Substitutions in an antibody Fv against a pyridoxamine 5'-phosphate oxidase domain protein

The starting design was an antibody Fv set against a pyridoxamine 5'-phosphate oxidase N-terminal domain-containing protein from unclassified Deltaproteobacteria. All structures here were modelled, and the binding outcomes were predicted from them rather than measured.

Target, possibly one domain of the protein: MLEKMEDIVKANDLCVLATVSGGTPHCSLMSYISDEEGKEIYLISNRQTKKYANLMQNPEVSLLIDTREEEKGQRRIYIKALTVSGKFQTIKDPGKKDFIRSKFLKKHPHLSDFLKDPDAEIFCIKIKSFQLLDGVKDAFYETLE

Starting design: VH: EVQLVESGGGLVQPGGSLRLSCAASEFTFDDNGMSWVRQAPGKGLEWVSVIYSLGYISYADSVKGRFTISRDSSKNTLYLQMNSLRAEDTAVYYCARDDENYFMAYWGQGTLVTVSS VL: DIQMTQPPSPLFASVGDRVTITCRASQSIFLFLAWYQQKPGKAPKLLIYKASFLASGVPSRFSGSGSETEFTLTISSLQPDDFATYYCQQDDDAPETFGQGTKVEIK

Folding the sequences together gives this model.
């Protein structure tokens, strides 16, 4: 089951990121990439946004990755929804930033102008746990540690 | 917990070379930076160089081309090869390591380098 | 290179005083600032990271504030152990430069 959840992370490129500050949640639609194992999620945000300010104060996040675009026109029972619990981390290694930026541009080539902004920050979500809803009835849970 | 011990300091003539070592006693590190920071007698802290686990390296302009940072991850040891030494390189040299928040939380006690004829 | 400016040393104070030390960056570093304490003959000790977060084991009388280009370290009630030199450091961009330091001395 864990491998299936990690495969969903690797196979998709769009998520809803939920961040919190002062008990107030905030949701953002985010383009993403993963590492090769599906254990880390990389995102980009302008450092001047509400979501980034939230992350600097509270690194605990939730993400939703689902197959609604892939399953467009299908009955709801075929949609998979993966909830990811994770922790925000900044990336300080400039070599790692450059590597991730190049992989991000390969998957999202139309974001090149966004990535040129000096305030655009690449960051990591380290995955702690998964909840998979497979259709409307089947729920599965896994923890990475 | 990380403990850092520098060695290799000493007296050297201008134009000479020294190799500093920084041994870590224990660790589990991915992506953490290791740095050299120096302090001339009676002066403030000066960042010298950093190396990250994936091999990215950066140097202060004052040492670029003369100093080489390297790391042996199998031995948990950081190195600084200092060539073409000058009097202004006289300082206590500290090694420092980032914690999980990527700030220099771990420092050695330093090793003195004196460049004098 | 990002220049970090601190007030001239020494800063004279008495036990019990509220002490503030400022640090100015030559360009915005957002929240990527650390504060260190150093005593003579000793290595620096991390006090504050991300401008305002207290490092492990640091007394709560220490606090940090600020963003972008202006930052402040505050000691709410100076203790005998707090006579030391304080450095700010930016880690937004290499070289990760330090301020020149501010020495807090007994009045």
């Amino acid at each position: 089951m864990l491998e299936k959840m990690e495969d969903i992370v690797k196979a998709n490129d769009l998520c809803v990121l939920a961040t919190v500050s002062g008990g107030t949640p905030h949701c953002s639609l985010m383009s993403y990439i993963s590492d090769e194992e599906g254990k880390e999620i990389y995102l980009i945000s302008n450092r001047q946004t509400k979501k980034y300010a939230n992350l600097m104060q509270n690194p605990e996040v939730s993400l939703l990755i689902d197959t609604r675009e892939e399953e467009k026109g299908q009955r709801r029972i075929y949609i998979k929804a993966l909830t990811v619990s994770g922790k925000f981390q900044t990336i300080k290694d400039p070599g790692k930033k450059d590597f991730i930026r190049s992989k991000f541009l390969k998957k999202h080539p139309h974001l090149s102008d966004f990535l040129k902004d000096p305030d655009a920050e690449i960051f990591c979500i380290k995955i702690k746990s998964f909840q998979l809803l497979d259709g409307v009835k089947d729920a599965f849970y896994e923890t990475l540690e | 917990e990380v403990q850092l011990v520098e060695s290799g300091g000493g007296l050297v003539q201008p134009g000479g070379s020294l190799r500093l070592s920084c041994a870590a006693s224990e660790f589990t590190f991915d992506d953490n930076g290791m740095s050299w920071v120096r302090q001339a007698p009676g002066k403030g802290l000066e960042w010298v160089s950093v190396i990250y686990s994936l091999g990215y390296i950066s140097y202060a302009d004052s040492v670029k081309g003369r100093f080489t940072i390297s790391r042996d991850s199998s031995k948990n040891t950081l190195y600084l090869q200092m060539n073409s030494l000058r009097a202004e390189d006289t300082a206590v040299y500290y090694c420092a390591r980032d914690d999980e928040n990527y700030f220099m939380a771990y420092w050695g006690q330093g090793t003195l380098v004196t460049v004098s004829s | 290179d990002i220049q970090m400016t601190q007030p001239p040393s020494p800063l004279f104070a008495s036990v019990g005083d509220r002490v503030t030390i400022t640090c100015r960056a030559s360009q915005s570093i957002f929240l990527f600032l650390a504060w260190y304490q150093q005593k003579p003959g000793k290595a620096p000790k991390l006090l504050i990271y991300k401008a305002s977060f207290l490092a492990s084991g640091v007394p709560s009388r220490f606090s940090g504030s600020g963003s972008e280009t202006e930052f402040t370290l505050t000691i709410s009630s100076l203790q005998p152990d707090d006579f030391a030199t304080y450095y700010c450091q930016q880690d937004d961009d290499a070289p990760e430069t330090f301020g020149q330091g501010t020495k807090v001395e007994i009045k």

HC and LC mark the binder's heavy and light chains, and residues with neither label belong to the target. Numbering runs sequentially along each chain.

The heavy chain's second binding loop laid HC Tyr52, HC Leu54 and HC Tyr56 along the target from Lys92 to Lys96, where a loop entered a helix. HC Tyr102 and LC Asp91 also met Lys92. Other light-chain residues covered Arg47 and the helical residues Tyr52, Met56 and Gln57.

1. The first design put tyrosine in place of HC Leu54, which had touched Lys96, and histidine in place of HC Tyr56, which had rested on Pro94. Predicted affinity increased, and this became the parent sequence, the base for further substitutions. HC Tyr54 lay against Asp93, Gly95, Lys96 and Phe99, with a backbone hydrogen bond to Asp93. HC Ser53 also bonded to Asp93, while HC His56 stayed on Pro94. The tyrosine's broad ring probably covered the start of the helix better than leucine, although either substitution could have contributed.

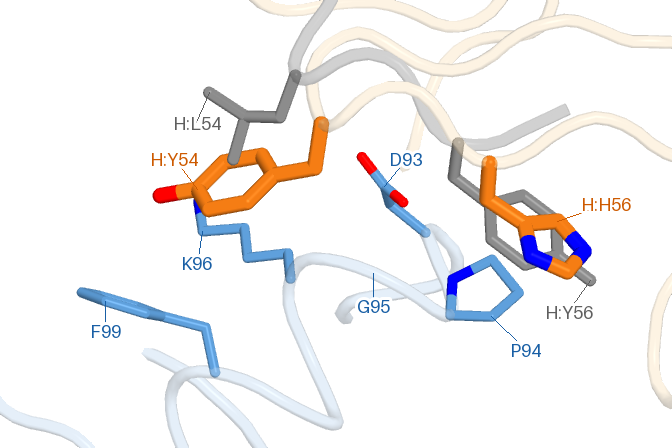
Tyrosine in place of HC Leu54 and histidine in place of HC Tyr56 near Asp93, Pro94, Lys96 and Phe99, with old side chains gray, new ones orange and target residues blue. Throughout, dashed lines are the polar contacts of just the one model drawn; the text goes by what most predictions agree on, which may be fewer bonds.

2. Next came valine in place of HC His56, which sat on Pro94, and tyrosine in place of HC Asp99, which grazed Lys92. Computed binding went down, so the parent sequence stayed. The valine still reached Pro94, and the tyrosine found no steady partner. Removing a negative charge near Lys92 may have mattered, but the contacts gave no clear explanation.

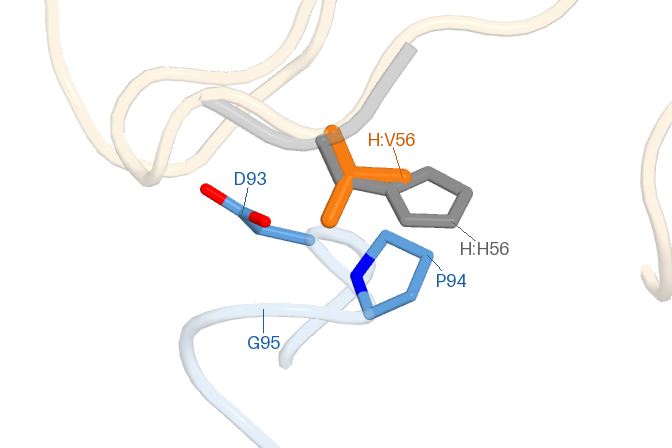
Valine in place of HC His56, beside Asp93, Pro94 and Gly95.

3. This design had aspartate in place of HC Tyr52, valine in place of HC Tyr54, glycine in place of HC Asp99 and asparagine in place of LC Phe30. The tyrosines had covered Asp93 through Lys96 and Phe99, HC Asp99 had brushed Lys92, and LC Phe30 had touched the target's Arg47, Tyr52 and Met56. The design was predicted to bind far worse and was dropped. It could not be placed reliably on the target, perhaps because three aromatic contact surfaces had gone at once.

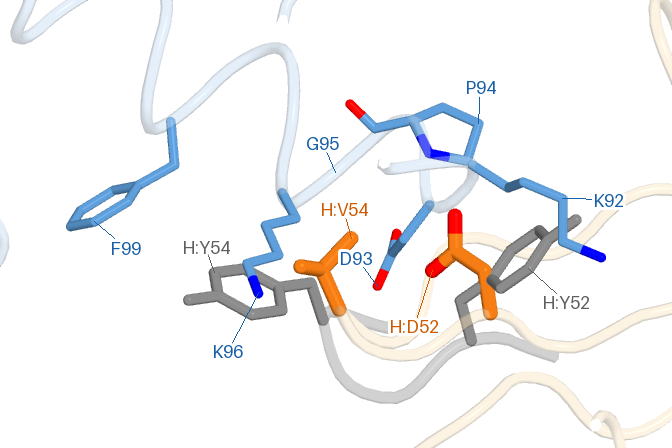
Valine in place of HC Tyr54 and aspartate in place of HC Tyr52, overlaid on the parent's pose near Lys92 through Lys96 and Phe99.

4. Lysine went in place of HC Tyr52, isoleucine in place of HC His56, tryptophan in place of HC Glu100 and tyrosine in place of LC Asp91. The first two positions had shared Pro94, HC Glu100 had hydrogen-bonded with Thr90 and Lys92, and LC Asp91 had formed a salt bridge with Lys92. Predicted affinity decreased sharply, and the parent sequence stood. No dependable binding arrangement emerged. Losing two acids and adding a lysine plausibly made the site less welcoming to the positive Lys92.

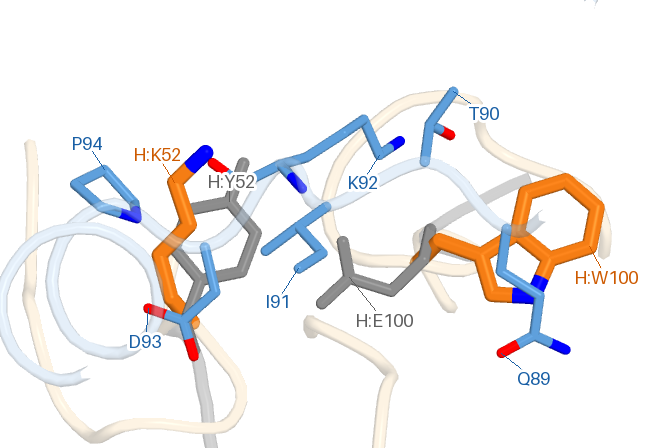
Tryptophan in place of HC Glu100 and lysine in place of HC Tyr52, overlaid on the parent's pose along Gln89 through Pro94.

5. Leucine returned in place of HC Tyr54, which had spanned Asp93, Gly95, Lys96 and Phe99, alongside valine in place of HC Phe103, which had no stable target contact. The modelled interface deteriorated greatly, and neither was kept. Leucine preserved the backbone bond to Asp93 but lay against Lys96 alone. HC Val103 skimmed Lys92, and HC His56 gained contact with Gly95. Reduced helix coverage was a likely cause, though HC Phe103 may also have supported the binder internally.

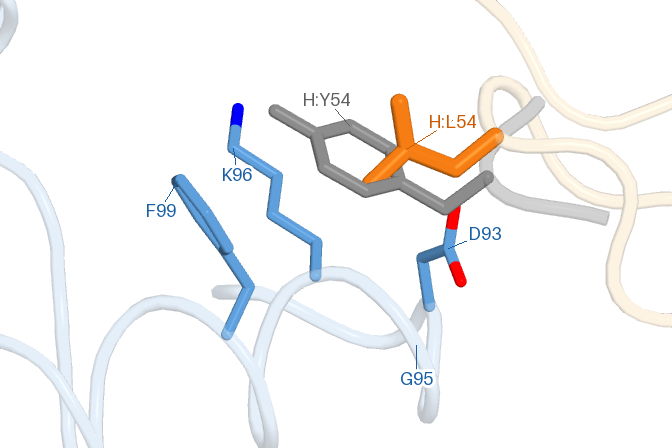
Leucine in place of HC Tyr54, with Asp93, Gly95, Lys96 and Phe99.

6. Arginine was tried in place of HC Tyr54, on that same helix, with glycine in place of HC Asp98, a salt-bridge partner of Lys92. The pair was predicted to diminish binding severely and was discarded. The binder's position became too uncertain to read contacts from. The salt bridge was necessarily lost, and arginine may have been repelled by Lys96.

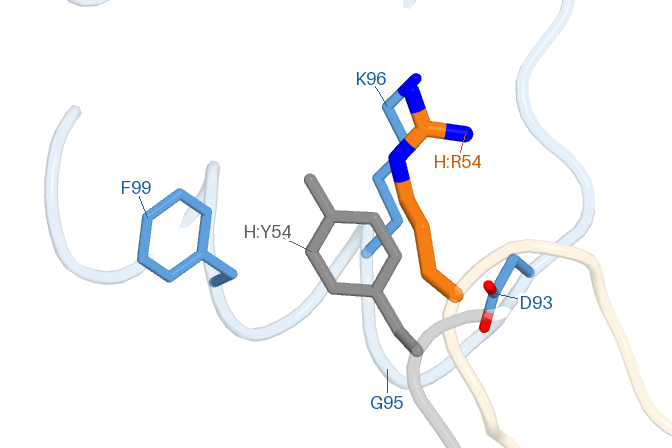
Arginine in place of HC Tyr54, overlaid on the parent's pose near Asp93, Gly95, Lys96 and Phe99.

7. In the heavy chain's third binding loop, asparagine went in place of HC Tyr102 and glycine in place of HC Ala105. Neither old residue touched the target steadily in the parent sequence. Computed binding went up, making this the new parent sequence. HC Asn102 hydrogen-bonded to both the side chain and backbone of Thr90, and lay against Lys92 with a backbone hydrogen bond. LC Lys50 gained a bond to the backbone of Met56. The small amide probably suited the target loop's exposed polar groups, while HC Gly105, still out of contact, could have helped indirectly.

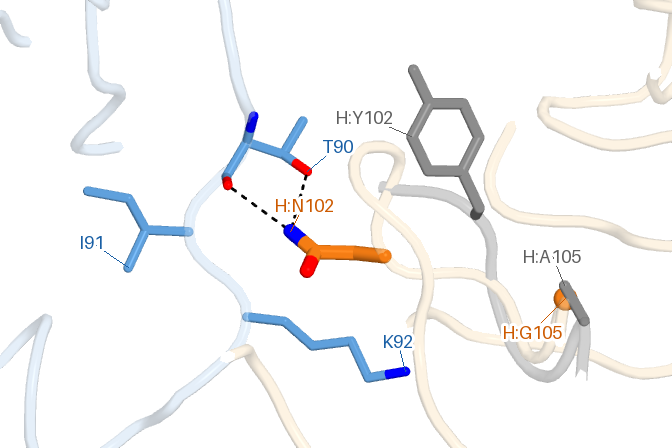
Asparagine in place of HC Tyr102 and glycine in place of HC Ala105, shown with Thr90, Ile91 and Lys92.

8. This design carried alanine in place of HC Asn101, which had just reached Thr90, and leucine in place of LC Phe32, which had leaned on Arg47 and Met56. It was predicted to bind worse and was set aside. Alanine made no lasting contact, leucine only grazed the ring's former partners, and LC Lys50 lost its bond to Met56. The smaller leucine may have left that space underfilled.

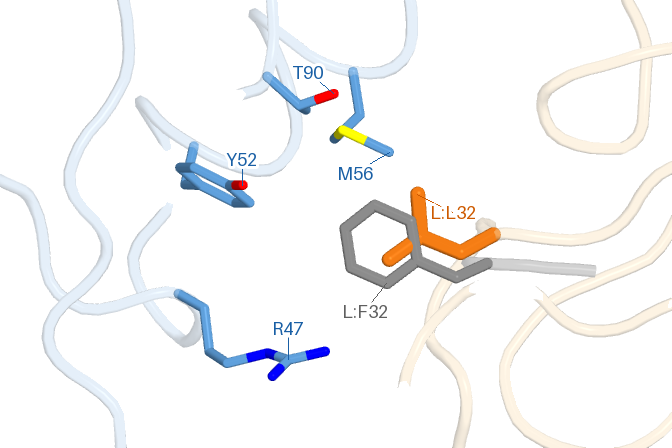
Leucine in place of LC Phe32, near the target's Arg47, Tyr52, Met56 and Thr90.

9. Aspartate went in place of HC Asn102, the partner of Thr90 and Lys92, and isoleucine in place of LC Phe30, which touched the target's Arg47, Tyr52 and Met56. Predicted affinity decreased, leaving the parent sequence unchanged. Aspartate held Lys92 but lost the bonds to Thr90, probably because its charged side chain could not donate a hydrogen bond. Isoleucine reached only Arg47, LC Phe32 left Arg47, and LC Lys50 left Met56.

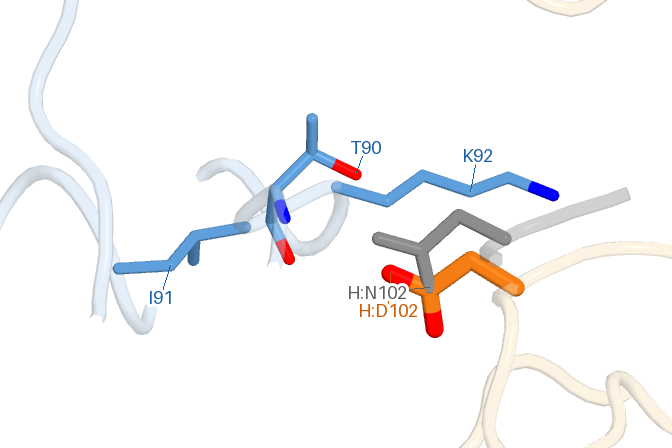
Aspartate in place of HC Asn102, beside Thr90, Ile91 and Lys92.

10. This design combined proline in place of HC Ser53, leucine in place of LC Phe30, asparagine in place of LC Asp91 and lysine in place of LC Asp93. The serine had brushed the target's Asp93, and the phenylalanine had covered its Arg47, Tyr52 and Met56. LC Asp91 had paired with Lys92, while LC Asp93 had no regular partner. The modelled interface improved, and all four entered the parent sequence. Yet leucine touched only Arg47, asparagine lost the salt bridge, proline remained marginal and lysine made no steady contact. LC Phe32 also left Arg47, and LC Lys50 lost its bond to Met56. The contacts did not explain the gain, though proline may have stiffened its loop.

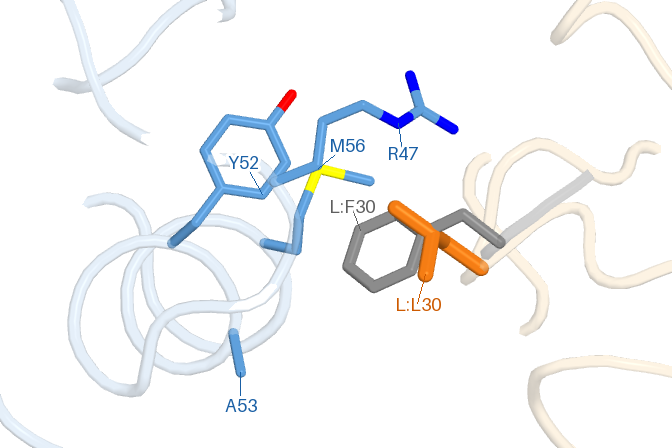
Leucine in place of LC Phe30, near the target's Arg47, Tyr52, Ala53 and Met56.

11. Tyrosine was put in place of LC Phe32, by then resting on Met56 and Thr90, and threonine in place of LC Asp92, which formed a salt bridge with Arg47. Computed binding went down steeply, and both were dropped. The modelled complex was too uncertain to interpret. Threonine could not replace the charge facing Arg47, and tyrosine's hydroxyl may have fitted poorly.

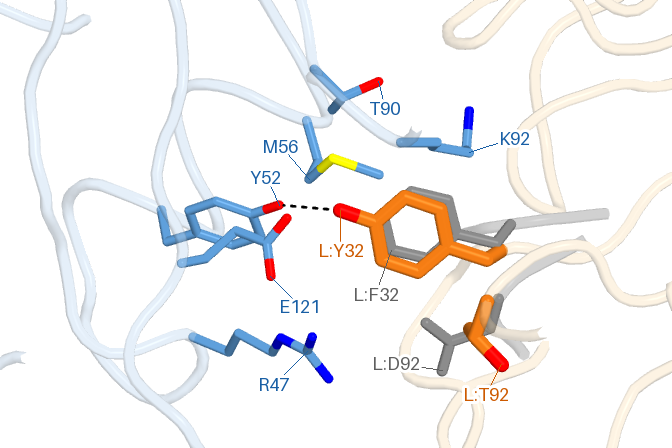
Tyrosine in place of LC Phe32 and threonine in place of LC Asp92, overlaid on the parent's pose near Arg47, Met56, Thr90 and Glu121.

12. Glutamine went in place of HC Tyr54, which covered Asp93, Gly95, Lys96 and Phe99, and threonine in place of LC Asn91, at the edge of Lys92. This design was predicted to bind much worse and was not kept. Threonine stayed peripheral, while glutamine retained Asp93 and Gly95 but lost Lys96 and Phe99. HC Asn102 lost its backbone-mediated bonds with Thr90 and Lys92, although HC Glu100 gained one to Thr90. A flexible polar chain seemed a poor stand-in for the ring.

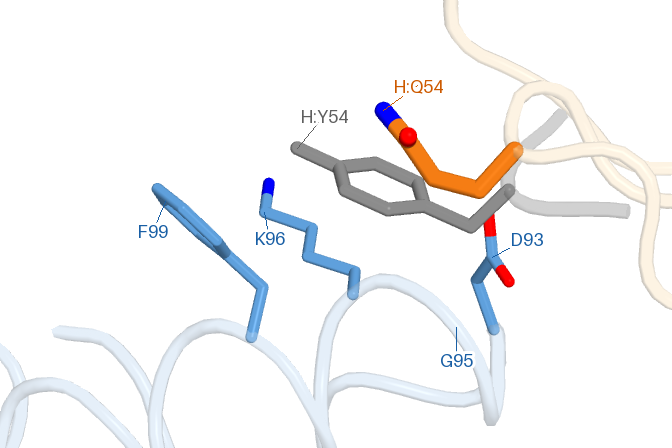
Glutamine in place of HC Tyr54, with Asp93, Gly95, Lys96 and Phe99.

13. Here serine stood in place of HC His56, aspartate in place of HC Asn102, alanine in place of HC Gly105 and phenylalanine in place of LC Leu30. The histidine had touched Pro94, the asparagine Thr90 and Lys92, the glycine nothing consistently, and the leucine Arg47. The set was predicted to diminish binding, so the parent sequence remained. Serine added hydrogen bonds to Asp93 and Gly95, phenylalanine regained the target's Tyr52 and Met56, and HC Glu100 engaged Thr90 through Lys92. HC Asp102, however, had no steady contact, a loss that may have outweighed those additions.

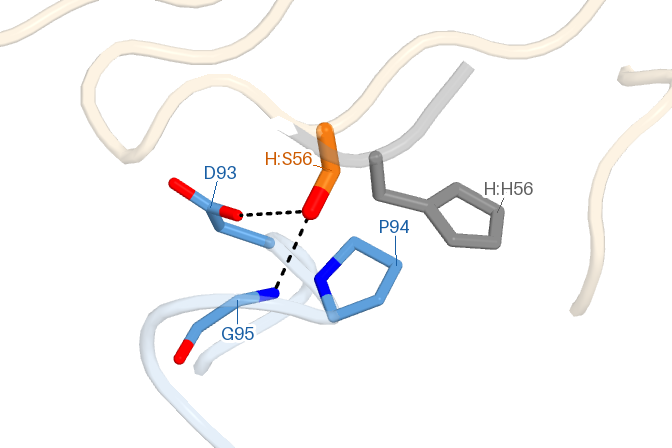
Serine in place of HC His56, beside Asp93, Pro94 and Gly95.

14. Isoleucine was introduced in place of HC Tyr54, which lay over Asp93 and the adjoining helix, with glycine in place of HC Asn102, which bonded to Thr90 and Lys92. Predicted affinity decreased greatly, and neither was retained. Isoleucine touched just Gly95 and Lys96, and glycine kept only the backbone bond to Lys92. Thinner contact at both sites probably contributed.

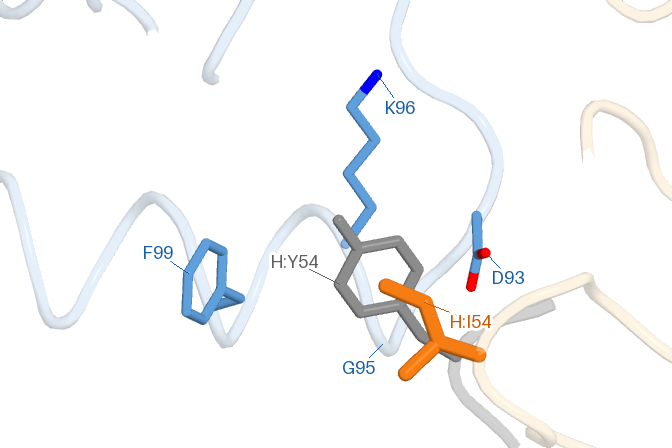
Isoleucine in place of HC Tyr54, with Asp93, Gly95, Lys96 and Phe99.

Design 10, which also carried the substitutions of designs 1 and 7, was the best overall. It was predicted to bind far better than the starting design, with a confidently modelled interface.

Final design: VH: EVQLVESGGGLVQPGGSLRLSCAASEFTFDDNGMSWVRQAPGKGLEWVSVIYPYGHISYADSVKGRFTISRDSSKNTLYLQMNSLRAEDTAVYYCARDDENNFMGYWGQGTLVTVSS VL: DIQMTQPPSPLFASVGDRVTITCRASQSILLFLAWYQQKPGKAPKLLIYKASFLASGVPSRFSGSGSETEFTLTISSLQPDDFATYYCQQNDKAPETFGQGTKVEIK

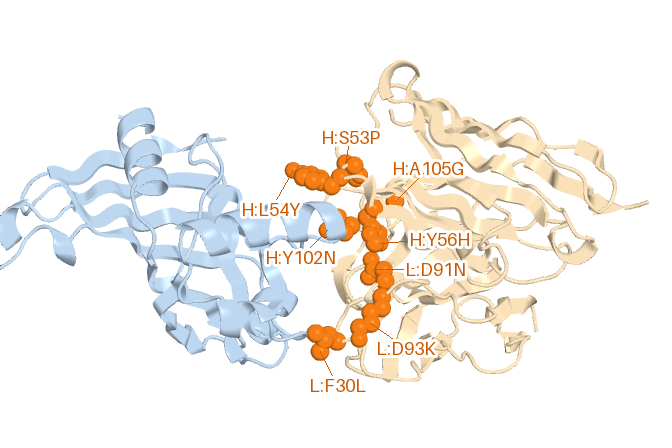
The whole final complex, with the target pale blue, the binder pale orange and side chains that differ from the start as orange spheres.

The predictions favored a binder that followed the target from Thr90 into the helix bearing Phe99. Substitutions always came in groups, so each position's role remained an inference. The clearest preferences were a broad aromatic ring at HC Tyr54 and a small, neutral hydrogen-bond donor at HC Asn102, with HC Tyr52 and HC His56 against Pro94. Acids met the target's positive charges, HC Asp98 and LC Glu96 at Lys92 and LC Asp92 at Arg47, while hydrophobic LC Leu31 and LC Phe32 covered Met56.

The ring of LC Phe30 and the charge of LC Asp91 were dispensable in the best design. The predictions disfavored designs that replaced HC Tyr54, HC Asn102 or LC Phe32, or removed the charge of HC Asp98 or LC Asp92, and extra contacts elsewhere did not rescue them.